# Mutating an antibody Fv against a Niameybacter nucleotidyltransferase domain-containing protein

## The starting design

The starting design is an antibody Fv set against helical stretches of a nucleotidyltransferase domain-containing protein from Niameybacter. All structures and binding changes described here come from computational prediction, not from measurement.

Target sequence: MINLPQRFVKDIHSVIDILSTNIEHHLVEIILFGSCARGELKTGSDIDLLIITDKPIDTHEERGRIRDLVDLYNVDLVFYTQEVFEASTSLFVKNIKRDGISLWKEGKRCEAI

Starting Fv: VH: EVQLVESGGGLVQPGGSLRLSCAASGFTFIRYLIHWVRQAPGKGLEWVGLIDPQHSKTIYDPKFQDRATISADNSKNTAYLQMNSLRAEDTAVYYCARLDGDKSHYWGQGTLVTVSS VL: DIQMTQSPSSLSASVGDRVTITCRASRDIDDDLNWYQQKPGKAPKVLIYYADDLAEGVPSRFSGSGSGTDYTLTISSLQPEDFATYYCLQYDDKLLTFGQGTKVEIK

Predicted structure:
């Protein structure tokens, strides 16, 4: 269980609502990463979310609309397909697999925050 | 078949208030930002603010921050703009719009607000 | 706040002319820029989104280009129905900003 300021928790919940409403059944998982996930919160820390989908969001239009909605909430998004995420050997993905906190998976919010 | 229809314009005295409505149809209202944009006679377009109807999150141009309130009634698929302390320079056609990075943008026809003594 | 400087403020051209309209942002806006056409008494209509993507139903004589701070709308062969005012809009920030507009008059 990660202890975050209430304003961050509210923004994360709003973004999860946006993503689950707009991506629907293609959404696989939402993972908190970065300084928030490591408990290294500072003034000005970013909320970083990795969004795993079962296929690419395939139109520039859909990504643009979702990005515009989320931008209101001071949250940075990174998109991976499940295939790319599971196959990756990058340091970025290794760190997320080590430190990341699942917030939503398989149609359900996780109680990590 | 997406439609946005503004209403509530008219003549208002200086110092008065107005409440404009933006009735939406043909799309899932809570999935889209609703923007308010105005245009004074003979002038350019001016962005007023937006709402995320799902969470009632609003952003305003600082010029309007202290006298505008944008809200939504999701049961009616309607967004609202409340403006207070009106002045002559607030005379404009007011539009609501979906302005996202969507290649099919939608604007209402606008509603005229005239602020005159 | 991001300022958008649109030029020219107006122009006159003949049918068939190539017309260019520019917008300059006060900082890099990462191609988060749309172009709109507005005819008298009508609501604006999108022409170009994401700097260079043609909106649905818009004639191919319209095109967008540019990056960073400098963006251009081009009409390759001006038609009589292109008499209108044109606006750019940036949306890279939470605060959206329109350019001041360019009125295109046909001789």
């Amino acid at each position: 269980m990660i202890n975050l300021p209430q304003r961050f928790v509210k923004d994360i919940h709003s973004v999860i609502d946006i993503l689950s409403t707009n991506i629907e059944h293609h959404l696989v998982e939402i993972i908190l990463f970065g300084s928030c996930a490591r408990g290294e919160l500072k003034t000005g820390s970013d909320i970083d979310l990795l969004i795993i989908t079962d296929k690419p969001i395939d139109t520039h239009e859909e990504r643009g609309r979702i990005r515009d909605l989320v931008d209101l909430y001071n949250v940075d998004l990174v998109f991976y397909t499940q295939e790319v995420f599971e196959a990756s050997t990058s340091l970025f993905v290794k760190n997320i697999k080590r430190d990341g906190i699942s917030l939503w998976k398989e149609g359900k919010r996780c109680e990590a925050i | 078949e997406v439609q946005l229809v503004e209403s509530g314009g008219g003549l208002v005295q200086p110092g008065g208030s107005l409440r404009l409505s933006c009735a939406a149809s043909g799309f899932t209202f809570i999935r889209y930002l609703i923007h308010w944009v105005r245009q004074a006679p003979g002038k350019g377009l001016e962005w007023v603010g937006l709402i995320d109807p799902q969470h009632s999150k609003t952003i305003y141009d600082p010029k309007f921050q202290d006298r505008a309130t944008i809200s939504a009634d999701n049961s009616k698929n309607t967004a609202y703009l409340q403006m207070n302390s009106l002045r002559a320079e607030d005379t404009a056609v007011y539009y609501c719009a979906r302005l996202d990075g969507d290649k099919s943008h939608y604007w209402g026809q606008g509603t005229l607000v005239t602020v005159s003594s | 706040d991001i300022q958008m400087t649109q030029s020219p403020s107006s122009l006159s051209a003949s049918v068939g002319d190539r017309v260019t309209i520019t917008c300059r942002a006060s900082r890099d806006i990462d191609d988060d820029l749309n172009w709109y056409q507005q005819k008298p008494g009508k609501a604006p209509k999108v022409l170009i989104y994401y700097a260079d993507d043609l909106a649905e139903g818009v004639p191919s004589r319209f095109s967008g280009s540019g990056s960073g701070t400098d963006y251009t709308l081009t009409i390759s062969s001006l038609q009589p129905e292109d008499f209108a005012t044109y606006y750019c809009l940036q949306y890279d920030d939470k605060l959206l900003t329109f350019g001041q507009g360019t009125k295109v008059e046909i001789k």

Numbering is sequential along each chain. The prefixes H: and L: mark the binder's heavy and light chains, and unprefixed residues belong to the target.

In CDR-H1, H:R31 reaches T21, E24 and R65, H:Y32 rests against R65, and H:L33 covers D68, L69 and L72. CDR-H2 meets L72 and Y73 and extends H:H55 toward S14, D17 and I18. CDR-H3 lies along E61, R65 and D68, while the light chain touches H60, G64, R67, L72 and N74.

## Step 1: H:G101H/H:H105Y

H:G101H/H:H105Y is predicted to render the binder more potent than the starting design. In CDR-H3, H:G101 offers D68 only a backbone hydrogen bond. Histidine keeps it, adds a side-chain bond and fits against G64 and D68. This plausibly outweighs the lost L:D32–R67 and L:K94–N74 links, although H:H105Y, which makes no lasting contact, may contribute. Both mutations are carried forward.

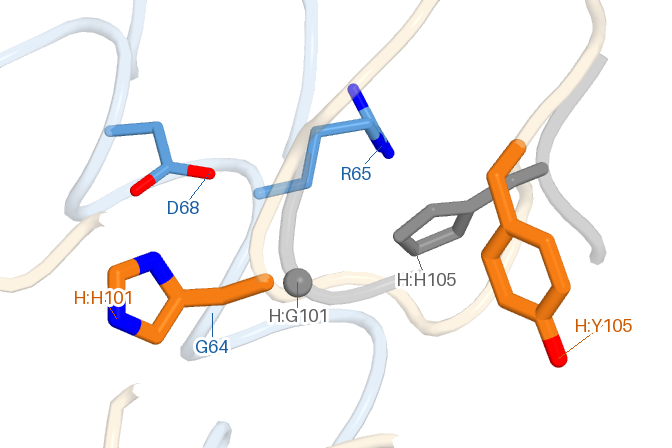
H:G101H/H:H105Y with G64, R65 and D68; in close-ups, old side chains are gray, new ones orange and target residues blue. The close-ups each come from a single predicted structure, whose polar contacts are dashed; the description keeps to bonds found in a majority of the models.

## Step 2: H:Y32I/H:L50I

The H:Y32I/H:L50I mutant is expected to bind less avidly than the best design so far. H:I50 still meets L72, but H:I32 gives up the tyrosine's contact with R65, and neighbouring H:R31 loses its bonds to T21 and E24. A loosened CDR-H1 may cost more than a new H:K57–D11 salt bridge repays.

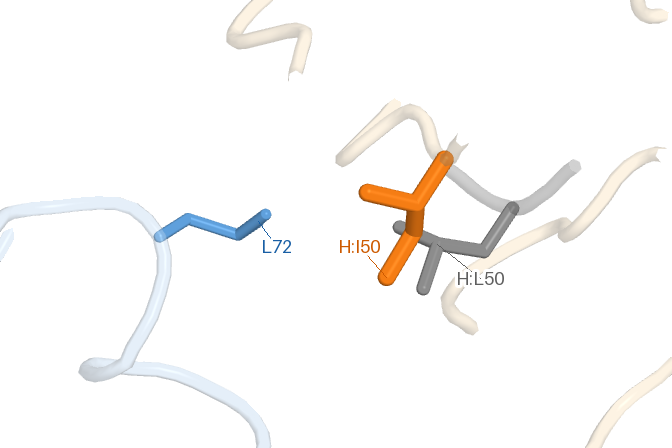
H:L50I with the target's L72.

## Step 3: H:R31K/L:L95Q

Under H:R31K/L:L95Q, predicted affinity goes up. Lysine keeps the E24 salt bridge, the T21 contact and the backbone bond to R65, while shedding arginine's N22 contact and its bond to the T21 backbone. Position L:95, in CDR-L3, stays off the target. The contacts do not explain the gain, and both mutations are kept.

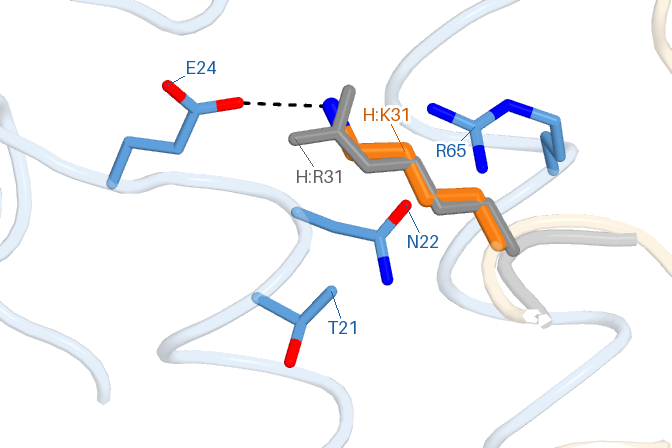
H:R31K with T21, N22, E24 and R65.

## Step 4: H:L33N/H:Q54R

Modelled binding, given H:L33N/H:Q54R, drops sharply. Asparagine replaces leucine's packing against D68 and L69 with a hydrogen bond to the D68 backbone. In CDR-H2, arginine trades glutamine's T21 bond for a salt bridge to D17, and H:K31 lets go of T21 and E24. The new polar links appear to be poor substitutes for the original fit.

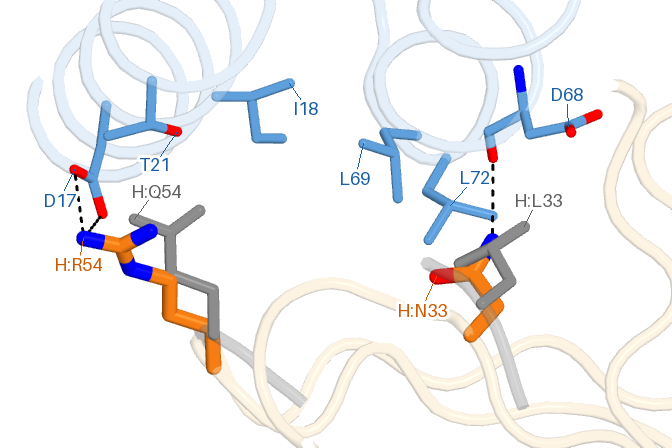
H:L33N/H:Q54R with D17, I18, T21, D68, L69 and L72.

## Step 5: H:L50M/H:D100G/L:Y49N

H:L50M/H:D100G/L:Y49N is predicted to leave the binder about as potent as the best design so far. Methionine meets L72 as leucine does, and framework position L:49 stays clear of the target. Glycine removes a negative charge near D68, but its flexibility or the other mutations may offset any benefit. None is retained.

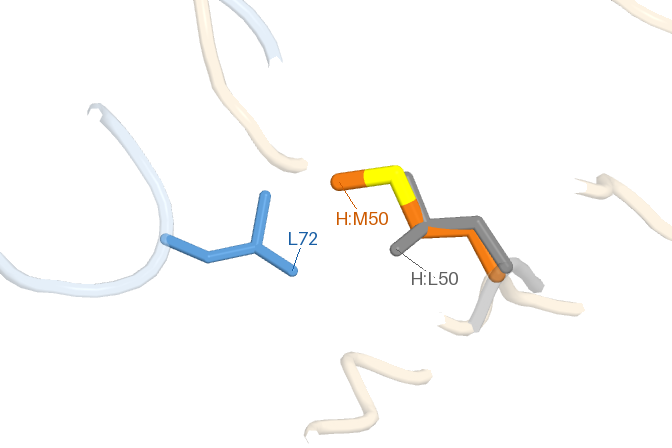
H:L50M with L72.

## Step 6: H:H55P/H:D100P/L:D53K

The H:H55P/H:D100P/L:D53K mutant should, by prediction, bind far less avidly. H:P55 touches S14 and Y73 but loses histidine's D17 hydrogen bond and I18 contact. H:P100 removes the charge near D68, yet adjacent H:H101 loses its backbone bond to that residue, perhaps because proline constrains the loop. Position L:53 makes no lasting contact in either form.

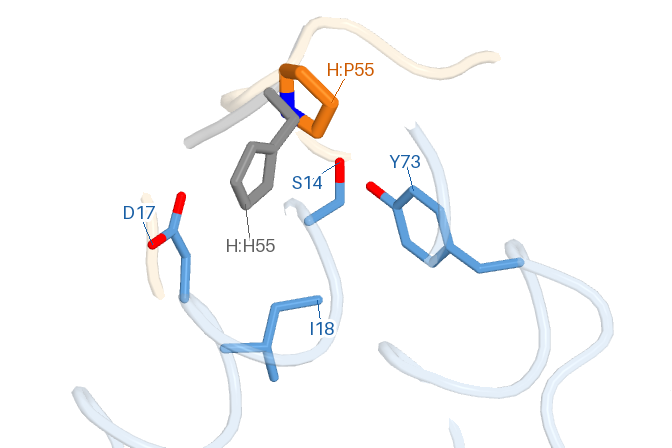
H:H55P with S14, D17, I18 and Y73.

## Step 7: H:L50Y/H:I59V

Under H:L50Y/H:I59V, computed affinity falls steeply. Both original CDR-H2 side chains lie against L72. The variant cannot be placed reliably on the target, so its contacts are unknown. A bulky tyrosine may crowd this hydrophobic patch while the shorter valine withdraws from it.

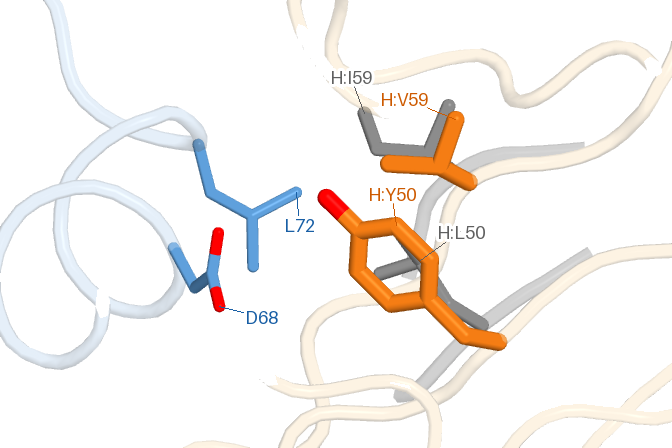
H:L50Y/H:I59V with D68 and L72.

## Step 8: H:Y32K/L:Y49A

Predicted binding, given H:Y32K/L:Y49A, drops sharply. Lysine loses the tyrosine's contact with R65, and H:K31 loses its bonds to E24 and R65. Position L:49 again makes no contact. As in step 2, replacing H:Y32 coincides with a weaker hold by its neighbour, suggesting that the ring helps position CDR-H1.

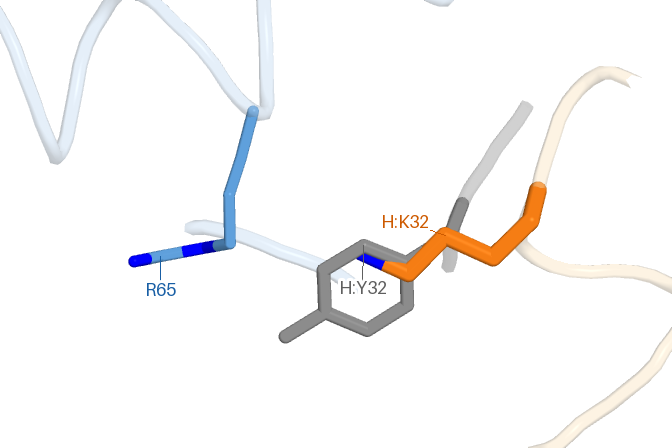
H:Y32K with R65.

## Step 9: H:L50M/H:H101P

H:L50M/H:H101P is expected to make the binder less potent. Proline still touches D68 but loses G64 and, lacking both a backbone NH and a polar side chain, cannot donate hydrogen bonds. Methionine now only grazes L72. Because H:L50M is tolerated in the combination of step 5, proline is the likelier cause.

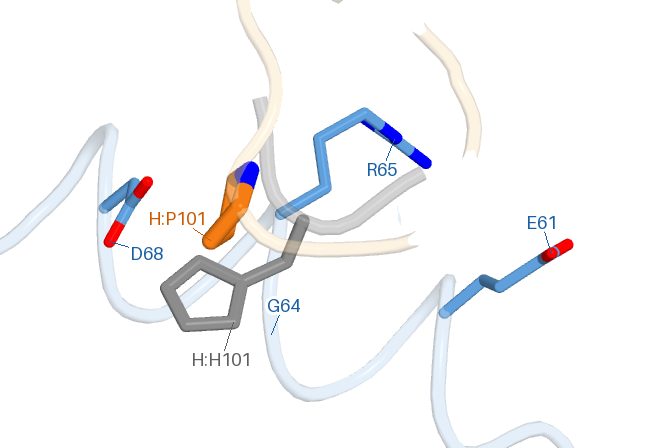
H:H101P with E61, G64, R65 and D68.

## Step 10: H:K31P/H:D102N/L:K94P

The H:K31P/H:D102N/L:K94P mutant is predicted to bind less avidly. H:P31 gives up the T21 contact, the E24 salt bridge and the R65 backbone bond, which probably explains the decline. H:N102 remains at the fringe near E61, like the aspartate before it, and L:P94 in CDR-L3 adds D71 to its L72 contact.

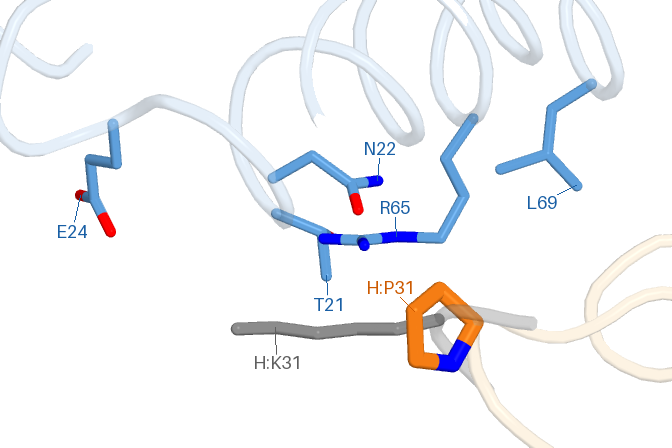
H:K31P with T21, N22, E24, R65 and L69.

## Step 11: H:D52S/H:D100A/L:D32E

Under H:D52S/H:D100A/L:D32E, modelled affinity goes up. Serine surrenders aspartate's hydrogen bond to Y73 and just brushes L69 and L72, while nearby H:Q54 gains contact with I18. Alanine removes the like charge beside D68, and position L:32 stays off the target. Less negative charge facing an acidic surface may help, although step 5 shows that removing H:D100 does not guarantee a gain. All three mutations are carried forward.

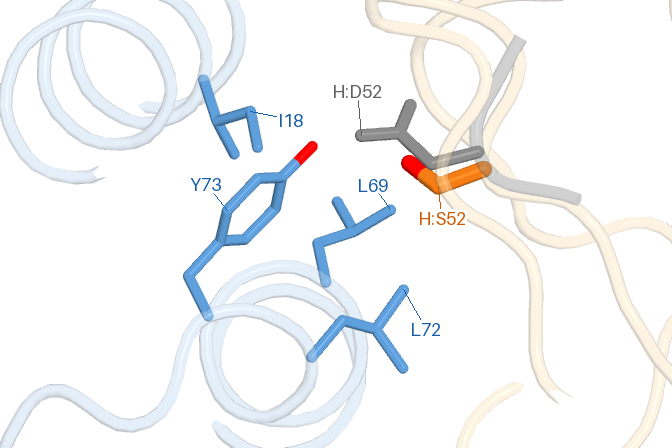
H:D52S with I18, L69, L72 and Y73.

## Step 12: H:L33G/H:S52T/H:H55F

Computed binding, given H:L33G/H:S52T/H:H55F, drops sharply, and no dependable arrangement of the complex emerges. Glycine removes the side chain that covers D68 and L69, phenylalanine cannot reproduce histidine's bond to D17, and threonine adds bulk near L72. Any of these could contribute.

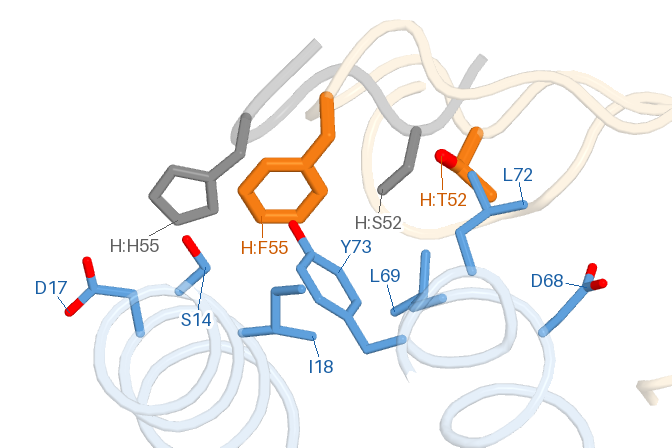
H:H55F/H:S52T with S14, D17, I18, D68, L69, L72 and Y73.

## Step 13: H:Q54E/L:K94N

H:Q54E/L:K94N is predicted to render the binder far less potent. H:Q54 lies against D17 and I18 and hydrogen-bonds to T21. Glutamate, similar in shape but negative, loses these contacts, possibly through repulsion from D17. H:K31 also releases T21 and E24, and L:N94 drops the N74 bond that lysine makes in the best design so far.

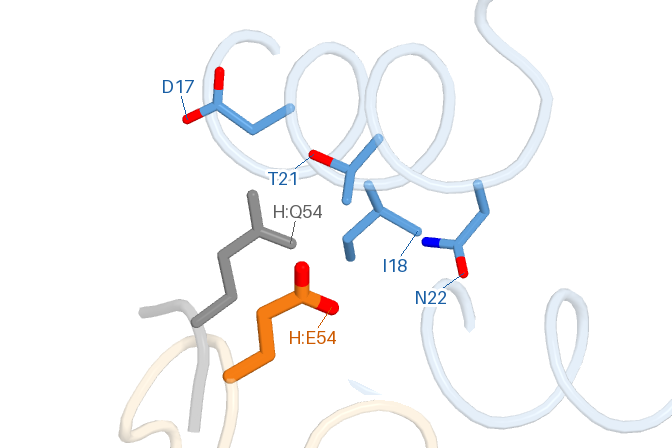
H:Q54E with D17, I18, T21 and N22.

## Step 14: H:K31R/H:S52T

The H:K31R/H:S52T mutant is expected to bind less avidly. Arginine bonds to the T21 backbone and keeps the R65 link, but lacks lysine's salt bridge to E24. Threonine settles against L72 and neighbouring residues gain contacts, while H:K103 loses its salt bridge to E61. The lost ion pairs may outweigh the additions.

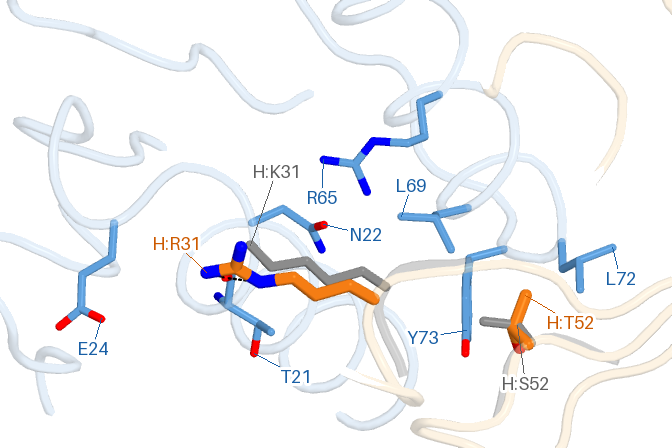
H:K31R/H:S52T with T21, N22, E24, R65, L69, L72 and Y73.

## Step 15: H:L50M/H:Q54N/H:K57R

Under H:L50M/H:Q54N/H:K57R, predicted affinity falls steeply. H:M50 keeps the L72 contact. H:R57 retains lysine's contacts with L72 and Y73 and adds bonds to D11 and the L72 backbone. The shorter H:N54 bonds to D17 but no longer reaches I18 or T21. As in steps 4 and 13, losing glutamine's bond to T21 is a plausible cause.

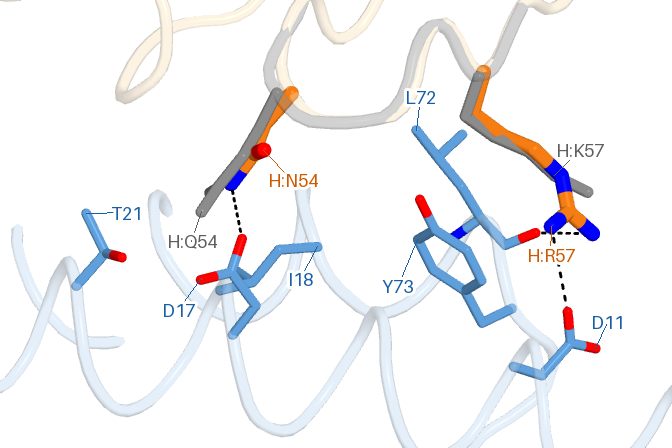
H:K57R/H:Q54N with D11, D17, I18, T21, L72 and Y73.

## Step 16: H:L33Y/H:L50M

Modelled binding, given H:L33Y/H:L50M, drops sharply, and the variant's placement is too uncertain to assign contacts. Since H:M50 can be accommodated beside L72, suspicion falls on tyrosine, which may be too large for the space leucine fills against D68 and L69.

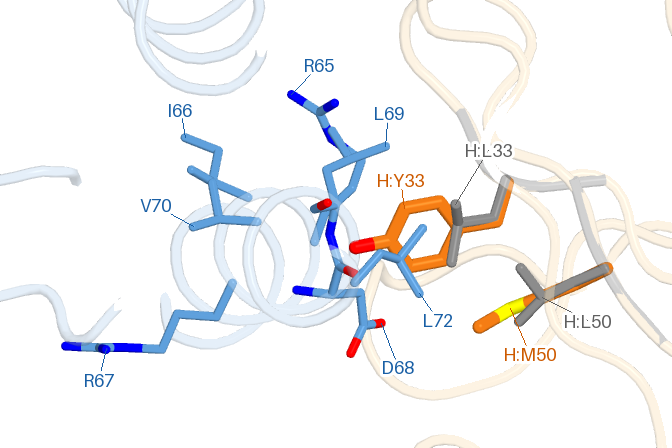
H:L33Y/H:L50M laid onto the earlier design's pose, with target residues R65 through V70 and L72.

## Step 17: H:K103Y/L:K94T

H:K103Y/L:K94T is expected to leave potency essentially unchanged. In CDR-H3, tyrosine exchanges the E61 salt bridge for packing against H60 and E61. L:T94 exchanges the N74 bond for contact with D71 and L72. Added packing may balance the lost polar links, and neither mutation is kept.

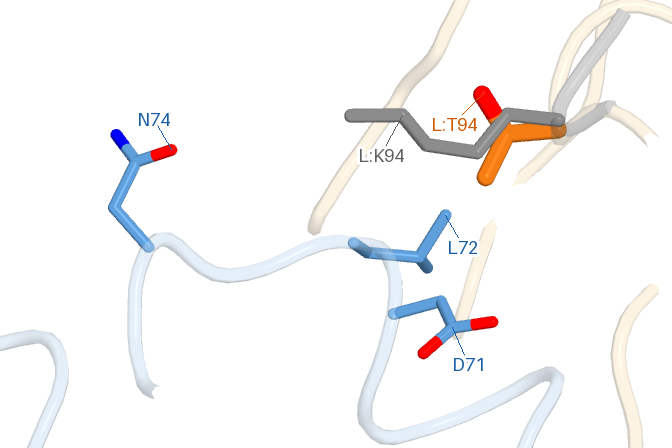
L:K94T with D71, L72 and N74.

## Step 18: H:I30Y/L:K94E

The H:I30Y/L:K94E mutant should, by prediction, bind much as the best design so far does. In CDR-H1, tyrosine loses isoleucine's faint contact with T21. L:E94 loses the N74 bond and only skims D71 and L72. H:K31 gains a bond to the T21 backbone, while the H:K103–E61 salt bridge disappears. Both mutated positions seem peripheral, and neither change is kept.

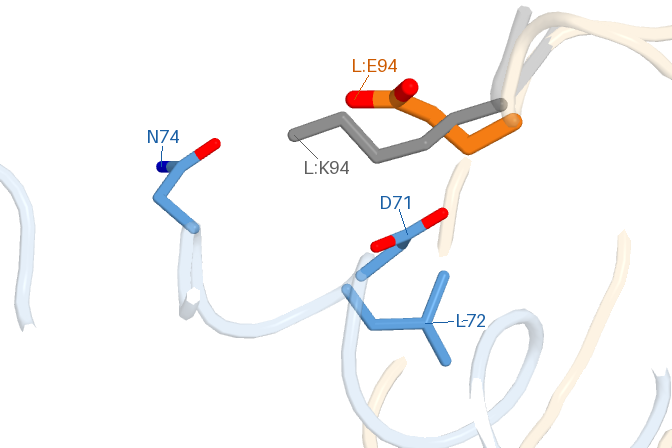
L:K94E with D71, L72 and N74.

## The final design

The best design overall is that of step 11, which combines H:R31K/H:D52S/H:D100A/H:G101H/H:H105Y with L:D32E/L:L95Q. It is predicted to bind far better than the start, with a confidently modelled interface.

Final Fv: VH: EVQLVESGGGLVQPGGSLRLSCAASGFTFIKYLIHWVRQAPGKGLEWVGLISPQHSKTIYDPKFQDRATISADNSKNTAYLQMNSLRAEDTAVYYCARLAHDKSYYWGQGTLVTVSS VL: DIQMTQSPSSLSASVGDRVTITCRASRDIDDELNWYQQKPGKAPKVLIYYADDLAEGVPSRFSGSGSGTDYTLTISSLQPEDFATYYCLQYDDKQLTFGQGTKVEIK

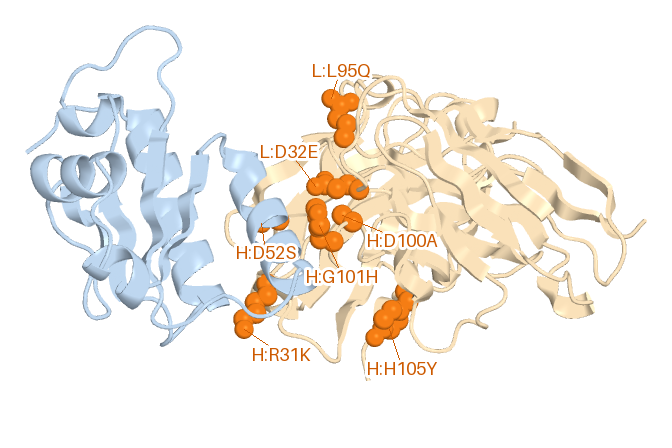
The final complex, with the target pale blue, the binder pale orange and side chains that differ from the start as orange spheres.

## What the target asks of a binder

The predictions favor a heavy chain that bridges the target's helical stretches, though preferences at single positions are inferences from mutations made in groups. Around D68, L69 and L72, they favor medium-sized aliphatic side chains: leucine at H:33 and H:50, with isoleucine at H:59. D68 also suits a hydrogen-bond donor such as H:H101, with a small, neutral alanine beside it at H:100.

Across D17, I18 and T21, the favored residues are H:Q54, neutral and long enough to reach T21, and H:H55, which bonds to D17. H:K31 ties E24 to R65, apparently supported by the ring of H:Y32. Small H:S52 and H:K57 complete the contact around L72 and Y73. Positions H:30, H:103 and L:94 appear more permissive.

The predictions disfavor glycine, asparagine or tyrosine at H:33, tyrosine at H:50, and the replacements tried at H:32, H:54 and H:55. They also disfavor proline at H:31 or H:101, where it forfeits polar links. A new salt bridge or hydrogen bond is not enough by itself, as several variants gain one and are still predicted to bind worse.